# A nanobody interface on a bacterial nucleotidyl transferase domain

The target, a bacterial protein containing a polymerase nucleotidyl transferase domain: MSSVLQRRKAQQAELIALGRQFAERAKAALGAVTVWVYGSVARGDFNVWSDVDVLLVAARLPEDPLERFRLLIHLAPPGVEPKGYTEAEFRRFLQQRKAQVLAMLRPRILLVDDLHLEAQLSKAMDARP

The starting binder, a nanobody of 119 residues: EVQLQESGGGLVQAGGSLRLSCAASGRISSTWIMGWFRQAPGKEREFVAEILVSIGSTYYADSVKGRFTISRDNAKNTVYLQMNSLKPEDTAVYYCAARDIFSTSYRYWGQGTQVTVSS

Predicted structure:
Amino acid sequence: MSSVLQRRKAQQAELIALGRQFAERAKAALGAVTVWVYGSVARGDFNVWSDVDVLLVAARLPEDPLERFRLLIHLAPPGVEPKGYTEAEFRRFLQQRKAQVLAMLRPRILLVDDLHLEAQLSKAMDARP
Amino acid sequence: EVQLQESGGGLVQAGGSLRLSCAASGRISSTWIMGWFRQAPGKEREFVAEILVSIGSTYYADSVKGRFTISRDNAKNTVYLQMNSLKPEDTAVYYCAARDIFSTSYRYWGQGTQVTVSS
């Protein structure tokens, strides 16, 4: 029981480390960013083949969806599945309490918060599940 | 203003290797992507490879994955395309190109260098 939990924690840490590599690359390319891990890795119900879902928020991103995707793929190490919003888009989602965004980030693991978005997200979460 | 100049093209037998260089004049910002395109006679220009200057991450067309490698030397403002295991279908004029990561299109283009792969 204890050794199973230790292996699960070690596996999760390896997956989170991929997310941290993404966050480092995003900071190098874009400057100030906020990055979370979400999805199965954040929930703890991942398997060994699970992608690491990461959400990136940056001040600027390409407006064209295909070019935004290509940039995110440049930033993503193998096994990381990135999604990206501009800071303006994300703050608008929180202001509007977009259910899909809030559900996606419950639970979440904060990796970096240069844009100071975690407190605002937590406040939006507290208003309703 | 950025100007790009390719070199290293030539004639090579199938299975051989060539290394293309693209020298950039002017300052290349860390927010730039540098890339290679090619155009065979009678065909549209097609994407080959690109590199994000800030972190060195690369992206390749499926047709060249595993055979071509893009790399950079920031000290020399130069990007390279190492082409291994060349095939006759790689015959084309190869163009170096550059864009800002926020742009939807490559804005700066070199004049091209001919690569010819004989069977």
């Amino acid at each position: 029981m204890s050794s199973v939990l230790q292996r699960r924690k070690a596996q999760q840490a390896e997956l989170i480390a991929l997310g941290r590599q993404f966050a480092e690359r995003a900071k190098a390319a874009l400057g100030a960013v906020t990055v979370w891990v979400y999805g199965s890795v954040a929930r703890g119900d991942f398997n060994v083949w699970s992608d690491v879902d990461v959400l990136l928020v940056a001040a600027r991103l390409p407006e064209d969806p295909l070019e935004r995707f290509r940039l995110l793929i440049h930033l993503a190490p193998p096994g990381v599945e990135p999604k990206g919003y501009t800071e303006a888009e994300f703050r608008r989602f929180l202001q509007q309490r977009k259910a899909q965004v809030l559900a996606m980030l419950r639970p979440r693991i904060l990796l970096v918060d240069d844009l100071h978005l975690e407190a605002q997200l937590s406040k939006a979460m507290d208003a309703r599940p | 203003e950025v100007q790009l100049q390719e070199s290293g093209g030539g004639l090579v037998q199938a299975g051989g290797s060539l290394r293309l260089s693209c020298a950039a004049s002017g300052r290349i910002s860390s927010t730039w992507i540098m890339g290679w395109f090619r155009q065979a006679p009678g065909k549209e220009r097609e994407f080959v490879a690109e590199i994000l200057v800030s972190i060195g991450s690369t992206y390749y067309a499926d047709s060249v994955k595993g055979r071509f490698t893009i790399s950079r030397d920031n000290a020399k403002n130069t990007v390279y395309l190492q082409m291994n295991s060349l095939k006759p279908e790689d015959t084309a004029v190869y163009y170096c190109a550059a864009r800002d990561i926020f742009s939807t299109s490559y804005r700066y283009w070199g004049q091209g260098t001919q690569v010819t792969v004989s069977s």

The site combines two helical stretches of the target, one bearing Arg25, Ala28, Ala29 and Leu30, the other Glu67, Arg70, Leu71, His74 and Leu75, with a loop that contributes Arg60, Leu61, Pro62 and Asp64. Numbering is sequential along each chain and follows no antibody scheme.

Every structure and every effect on binding described here is a computational prediction, not a measurement. Each mutant is built on the best design so far, called the parent, and is compared with it.

## The CDR2 and CDR3 loops

The first swap is Ser54Phe, at a CDR2 serine that rests against the target's Ala29. The sequence containing it is predicted to bind far more loosely. No reliable pose emerges, so its contacts are unknown; a phenyl ring probably needs more room than this close approach to the helix allows.

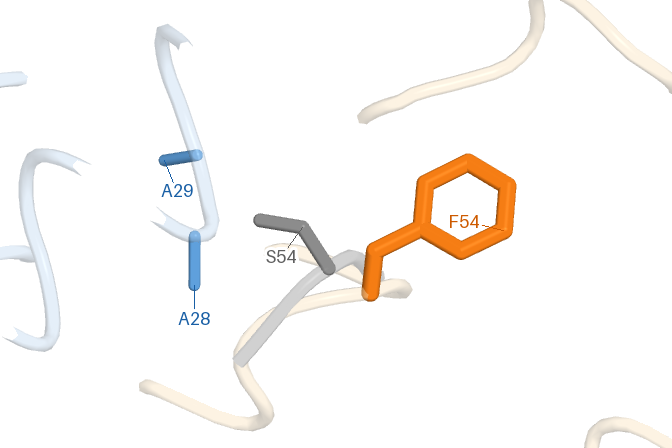
Ser54Phe laid onto the parent's pose beside Ala28 and Ala29, with the old side chain gray, the new one orange and target residues blue. Dashes in these pictures mark polar contacts in a single prediction; only those that persist from model to model count as bonds in the text.

The next mutant combines Arg99Lys, Thr104Ser and Tyr106Phe in CDR3. Arg99 forms a salt bridge with the target's Glu67 but lies near the likewise positive Arg70, Thr104 leans on Asp64 and Glu67, and Tyr106 has no lasting contact. For predicted binding, the set is beneficial, and it becomes the parent. Lys99 keeps the bridge without the close approach to Arg70, Ser104 only grazes Glu67, and Phe106 stays clear. Reduced repulsion may contribute, although that approach recurs in later models and no swap is tested alone.

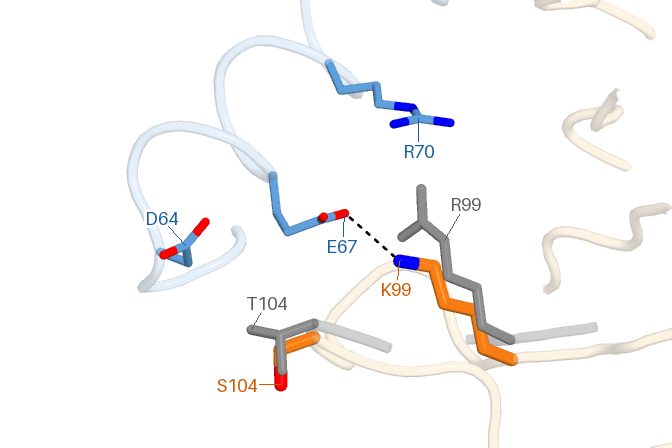
Arg99Lys and Thr104Ser with the target's Asp64, Glu67 and Arg70.

Ser54Phe returns alongside Phe102Leu and Ser104Asp. In the parent, Ser54 meets Ala29, Phe102 lies against Leu30, Arg60 and Leu61, and Ser104 brushes Glu67. The computed result is a large setback. The binder docks differently: Phe54 covers Leu30, Arg60, Leu61 and Pro62, with a backbone hydrogen bond to Arg60, while Leu102 moves to Arg25 and Asp104 finds no partner. This again suggests that the original pose cannot accommodate a ring at position 54.

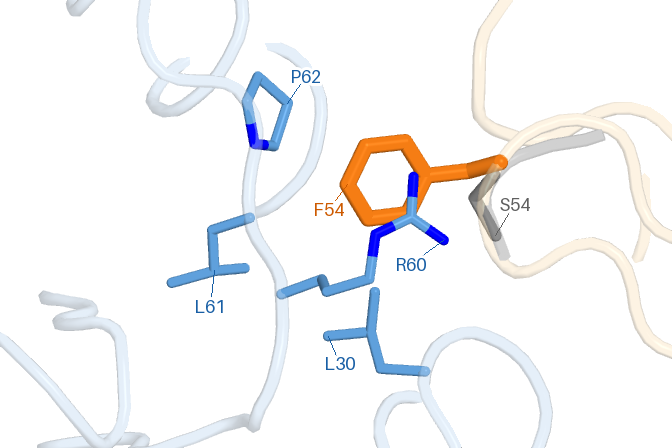
Ser54Phe, with the old binder laid onto the new pose, beside the target's Leu30, Arg60, Leu61 and Pro62.

Ser57Ala removes the hydroxyl from a serine that touches the target's His74 and hydrogen-bonds to both its side chain and its backbone. This binder is expected to bind far less avidly than the parent. Ala57 still touches His74, but the hydrogen bonds vanish. The binder's Leu52 also leaves His74, while its Tyr59 shifts there from Arg70. The hydroxyl appears to anchor this part of CDR2.

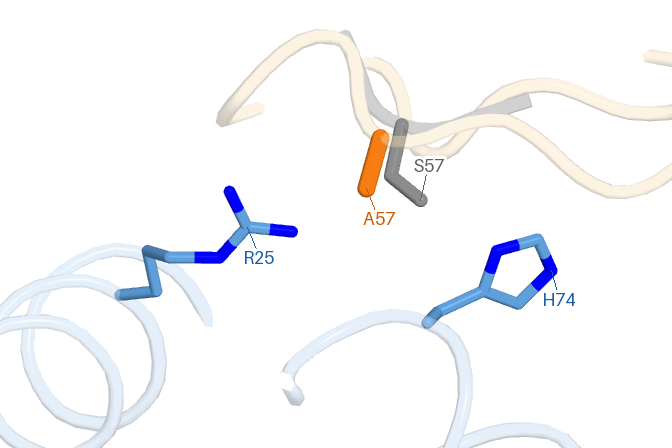
Ser57Ala with the target's Arg25 and His74.

Phe102Val shrinks the side chain that lies on Leu30, Arg60 and Leu61. Its predicted effect on binding is about nil, and the parent stands. Val102 retains Arg60 and Leu61 but not Leu30. Elsewhere the binder's Phe47 gains Arg70 and Ile101 gains Ala29, while Ile55 loses Leu75 and Glu50 nears the like-charged Glu67. These changes may offset one another, and an aromatic ring seems dispensable here.

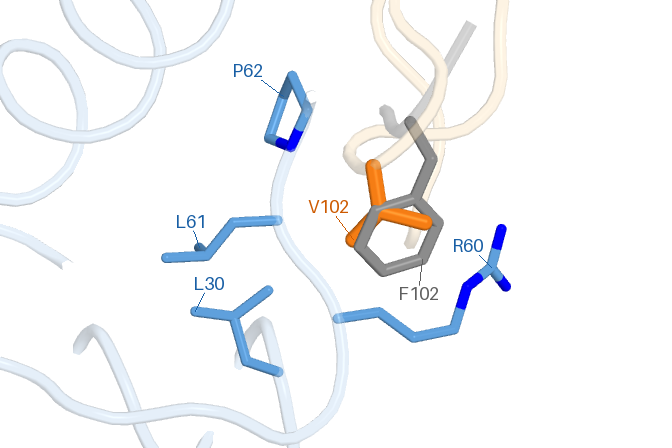
Phe102Val with the target's Leu30, Arg60, Leu61 and Pro62.

## CDR1 and its neighbours

Consider Ile33Tyr, at a CDR1 position with no persistent target contact. The swap helps predicted binding and is carried forward. Tyr33 reaches both Arg70 and His74, and an aromatic ring suits the flat faces of arginine and histidine side chains, which probably explains the gain. Meanwhile the binder's Tyr59 releases Arg70, and Phe102 exchanges Leu30 for Pro62.

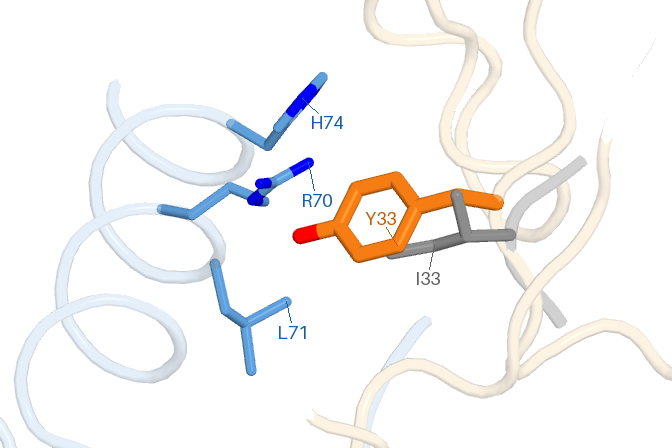
Ile33Tyr with the target's Arg70, Leu71 and His74.

Thr31Gln, Val53Trp, Ser54Ala and Arg107Gln come together. Thr31 skims Ala29, Ser54 sits against it, and the other two residues make no regular contact. The resulting sequence is predicted to bind more tightly and becomes the parent. Gln31 hydrogen-bonds to the backbone of Ala29, and Ala54 preserves the close fit there. Trp53 and Gln107 remain off the target, and the backbone of Ser57 loses its bond to His74. The glutamine's reach is a plausible contributor, but this mutant cannot apportion credit.

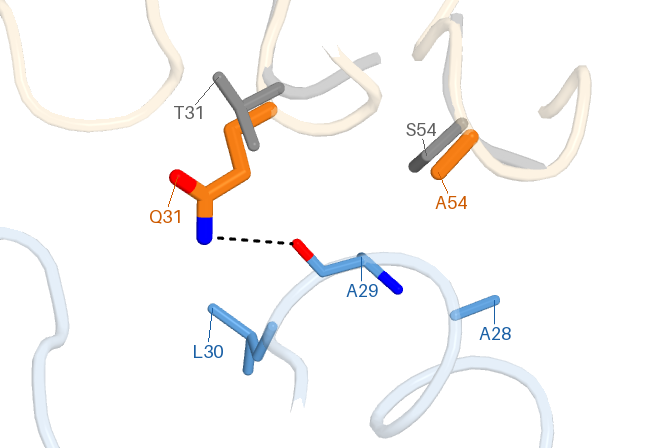
Ser54Ala and Thr31Gln with the target's Ala28, Ala29 and Leu30.

Ser30Val alters a binder residue in faint contact with Ala28 and Ala29. As far as modelled binding goes, it is neutral and is not retained. Val30 only grazes Ala28, and the Ser57 backbone bond to His74 reappears. The position seems too peripheral for a nonpolar side chain to add much.

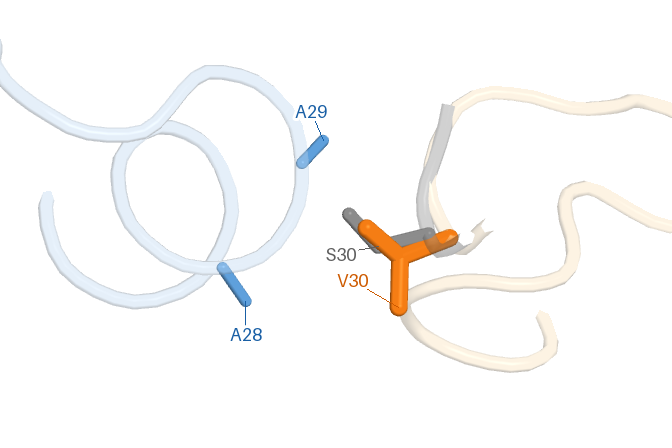
Ser30Val with the target's Ala28 and Ala29.

## The Arg60 loop and the Glu67–Leu75 helix

Phe102Gly deletes the side chain that now covers Arg60, Leu61 and Pro62. The prediction is a severe setback, with no dependable pose. Since valine was tolerated in an earlier parent, the site probably requires some nonpolar bulk, and glycine may also make CDR3 too flexible.

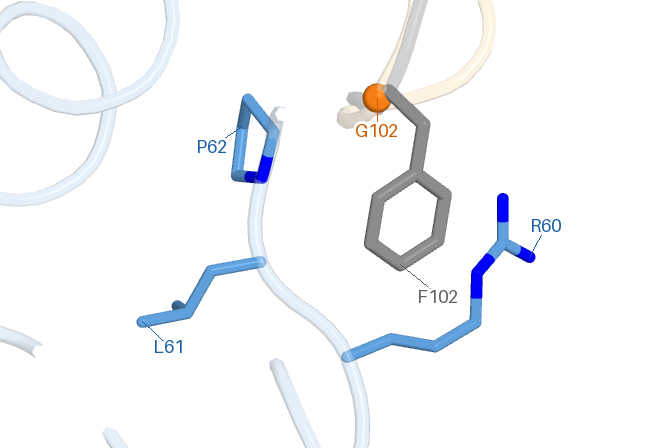
Phe102Gly laid onto the parent's pose beside the target's Arg60, Leu61 and Pro62.

Another mutant carries Tyr33Arg, Tyr59Arg, Ser103Asn and Phe106Glu. Tyr33 lies against Arg70 and His74, whereas Tyr59, Ser103 and Phe106 lightly touch His74, Glu67 and Arg70, respectively. In the model, this binder should bind much less avidly than the parent. It cannot be placed with confidence. Losing the Tyr33 ring and introducing positive charges near the target's Arg70 are both plausible causes.

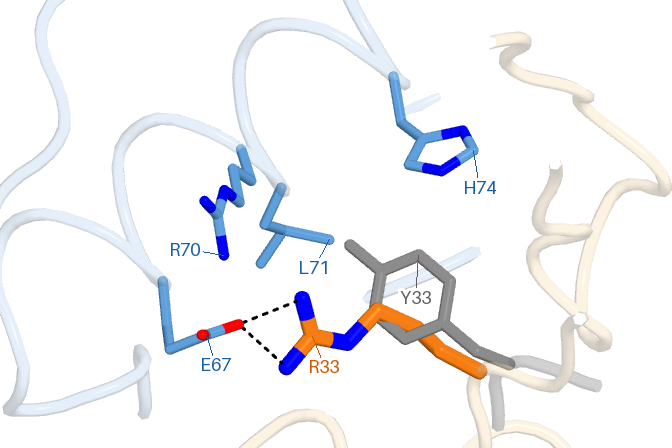
Tyr33Arg with the target's Glu67, Arg70, Leu71 and His74.

Ile101Thr, Ser103Met and Phe106Tyr all lie in CDR3, where Ile101 rests on Leu71, Ser103 skims Glu67 and Phe106 skims Arg70. Their computed effect on binding is strongly unfavorable. Thr101 still meets Leu71, Met103 remains marginal, Tyr106 loses contact, and Lys99 moves away from Arg70. These modest changes do not explain so large a loss, though threonine is a less hydrophobic partner for leucine.

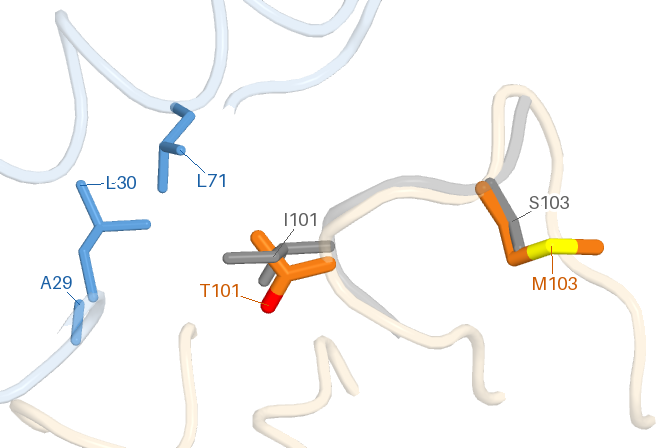
Ile101Thr and Ser103Met with the target's Ala29, Leu30 and Leu71.

Next come Ser30Lys, Glu50Asp and Ile55Leu. Ser30 borders Ala28 and Ala29, Glu50 forms a salt bridge with Arg70 and a hydrogen bond with His74, and Ile55 lies against Arg25 and Leu75. Together they hurt predicted binding badly. Yet Asp50 and Leu55 keep the same partners, and Lys30 still brushes Ala28. Ser57 trades packing on His74 for a backbone bond, and Lys99 leaves Arg70. The contacts offer no clear cause, although a shorter acid or a differently branched side chain may fit less well.

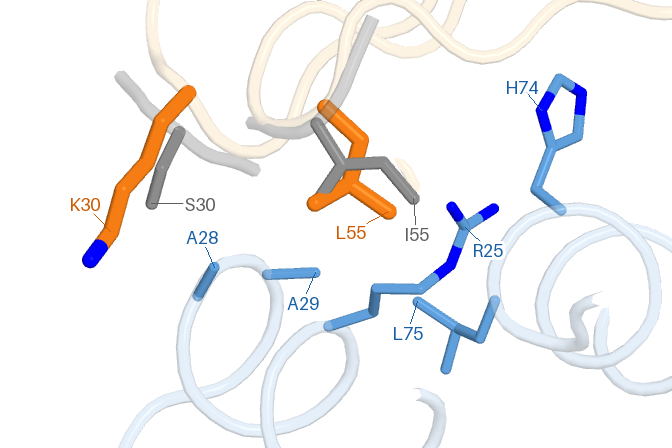
Ile55Leu and Ser30Lys with the target's Arg25, Ala28, Ala29, His74 and Leu75.

Glu50Asp and Ser103Met recur with Ser57Asp and Phe102Asn. The original residues engage Arg70 and His74 (Glu50), His74 (Ser57), the Arg60 loop (Phe102) and, faintly, Glu67 (Ser103). This sequence is predicted to bind far more loosely, and no trustworthy pose is found. It removes both the serine hydroxyl and the nonpolar bulk at 102, and the earlier single swaps suggest that either loss could suffice.

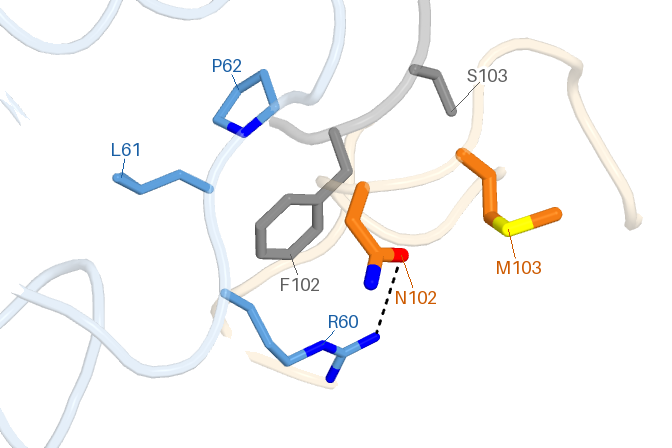
Phe102Asn and Ser103Met with the target's Arg60, Leu61 and Pro62.

## The surface around Ala29 and His74

Gln31Met replaces the amide that hydrogen-bonds to the backbone of Ala29. For predicted binding, it is detrimental. Met31 settles against Leu30 and makes no such bond. Because the two side chains are similar in length, the polar tip of glutamine appears to be worth more here than added nonpolar contact.

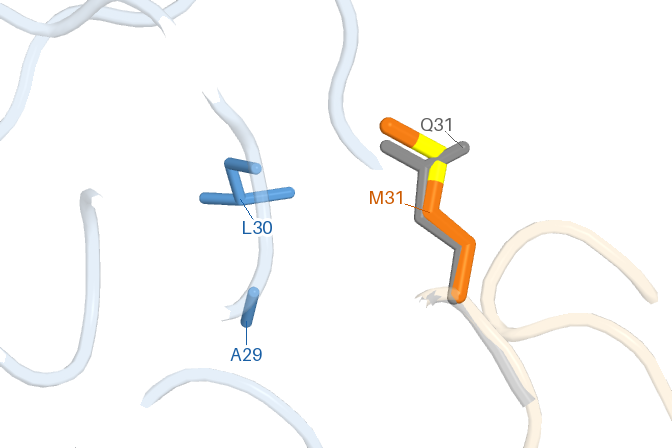
Gln31Met with the target's Ala29 and Leu30.

Ala54Asn, Ile55Tyr, Thr58Asn and Tyr59Thr remodel CDR2. Ala54 fits against Ala29, Ile55 meets Arg25 and Leu75, and Thr58 and Tyr59 lie at the edge of His74. The modelled outcome is a major setback. Tyr55 keeps its partners, adds Ala28 and hydrogen-bonds to the Arg25 backbone; Thr59 bonds to His74, which Asn58 still grazes. However, Asn54 gives up Ala29 for a slight touch on Ala28, and Tyr33 loses Arg70. The new bonds apparently do not compensate for the disturbed packing.

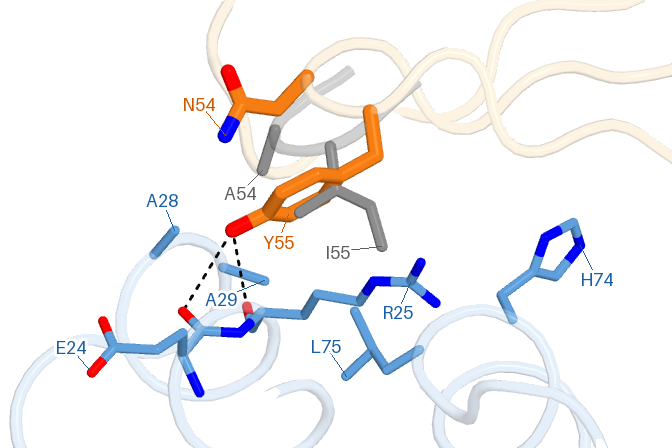
Ile55Tyr and Ala54Asn with the target's Glu24, Arg25, Ala28, Ala29, His74 and Leu75.

Glu50Asn, Phe102Ala and Ser104Gln change the acid paired with Arg70 and His74, the ring on the Arg60 loop, and a serine skimming Asp64 and Glu67. This binder is expected to bind far less avidly than the parent. The pose shifts: Asn50 and Gln104 have no stable partners, Ala102 retains only Arg60, and Tyr33 leaves Arg70 and His74. Gln31 moves its bonding from Ala29 to Arg60 and the Leu30 backbone, and Ile55 gains Ala29. Losing both the salt bridge and the bulk at 102 probably lets the binder slide.

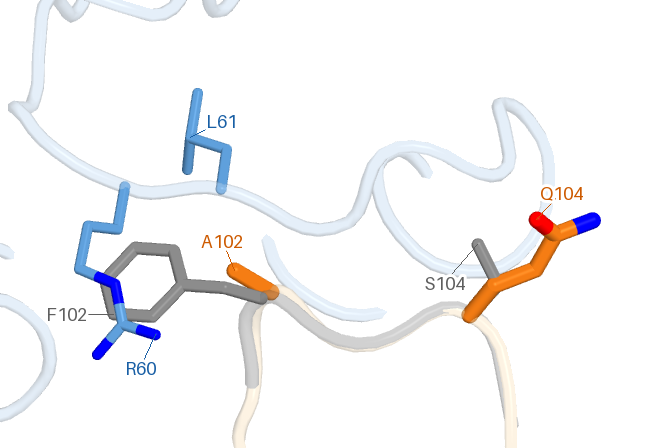
Phe102Ala and Ser104Gln, with the old binder laid onto the new pose, beside the target's Arg60 and Leu61.

Leu52Trp, Ser57Asn and Tyr59Ser surround the target's His74. Leu52 lies against it and Leu71, Ser57 hydrogen-bonds to it, and Tyr59 touches it lightly. The predicted effect on binding is highly unfavorable, and the model settles on no convincing pose. Tryptophan may crowd the helix, and asparagine may not reproduce the serine's bonding geometry, but the effects cannot be separated.

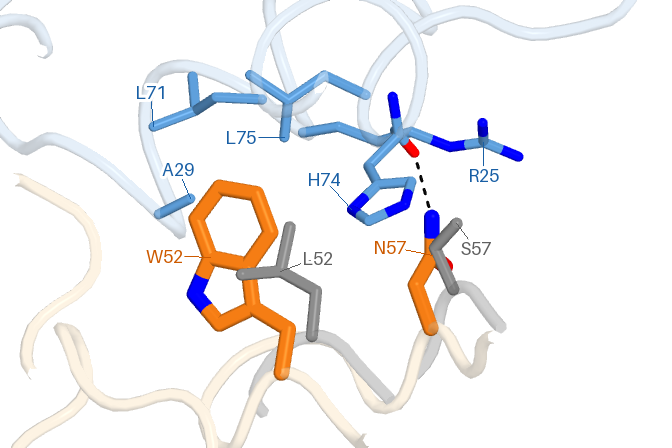
Leu52Trp and Ser57Asn with the target's Arg25, Ala29, Leu71, His74 and Leu75.

Consider also Ser30Arg, at the binder serine bordering Ala28 and Ala29. It leaves predicted binding essentially unchanged, and the parent stands. Arg30 just reaches Ala28, and the Ser57 backbone bond to His74 returns. As with valine, the side chain probably lies mostly outside the interface.

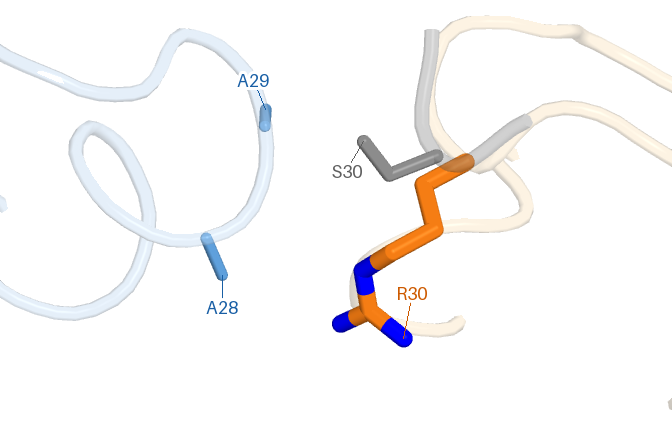
Ser30Arg with the target's Ala28 and Ala29.

## The interface as a whole

The best design carries Thr31Gln, Ile33Tyr, Val53Trp, Ser54Ala, Arg99Lys, Thr104Ser, Tyr106Phe and Arg107Gln. It is predicted to bind far better than the starting nanobody, with a confidently modelled interface.

Its sequence: EVQLQESGGGLVQAGGSLRLSCAASGRISSQWYMGWFRQAPGKEREFVAEILWAIGSTYYADSVKGRFTISRDNAKNTVYLQMNSLKPEDTAVYYCAAKDIFSSSFQYWGQGTQVTVSS

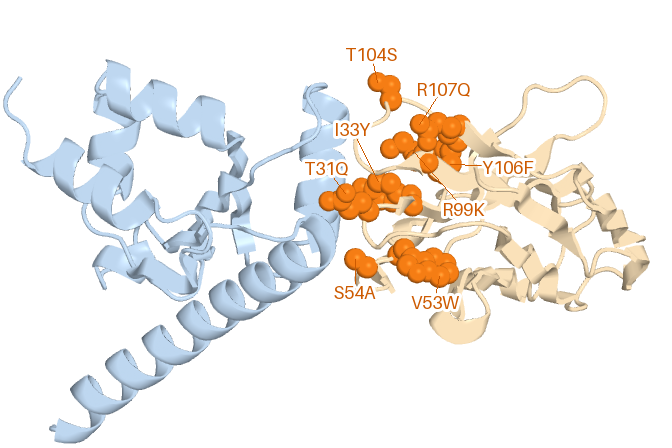
The final complex, with the target pale blue, the binder pale orange and side chains that differ from the start as orange spheres.

The predictions favor a binder built around the target's Arg70 and His74, with a tyrosine ring at binder position 33 and a serine hydroxyl at 57. Toward Ala29 they favor glutamine at 31 for the backbone hydrogen bond, and a small residue at 54. The Arg60 loop calls for nonpolar bulk at 102, where phenylalanine and valine both serve. Position 30 tolerates serine, valine or arginine.

Other preferences rest only on combined swaps: glutamate at 50 for Arg70 and His74, lysine at 99 for Glu67, and the aliphatic Leu52, Ile55 and Ile101 for the surface around Leu71 and Leu75. The predictions argue against a bulky ring at 54, loss of the hydroxyl at 57, removal of the side chain at 102 and methionine at 31. They also counsel caution with positive charge near Arg70, and with new hydrogen bonds gained at the expense of existing packing.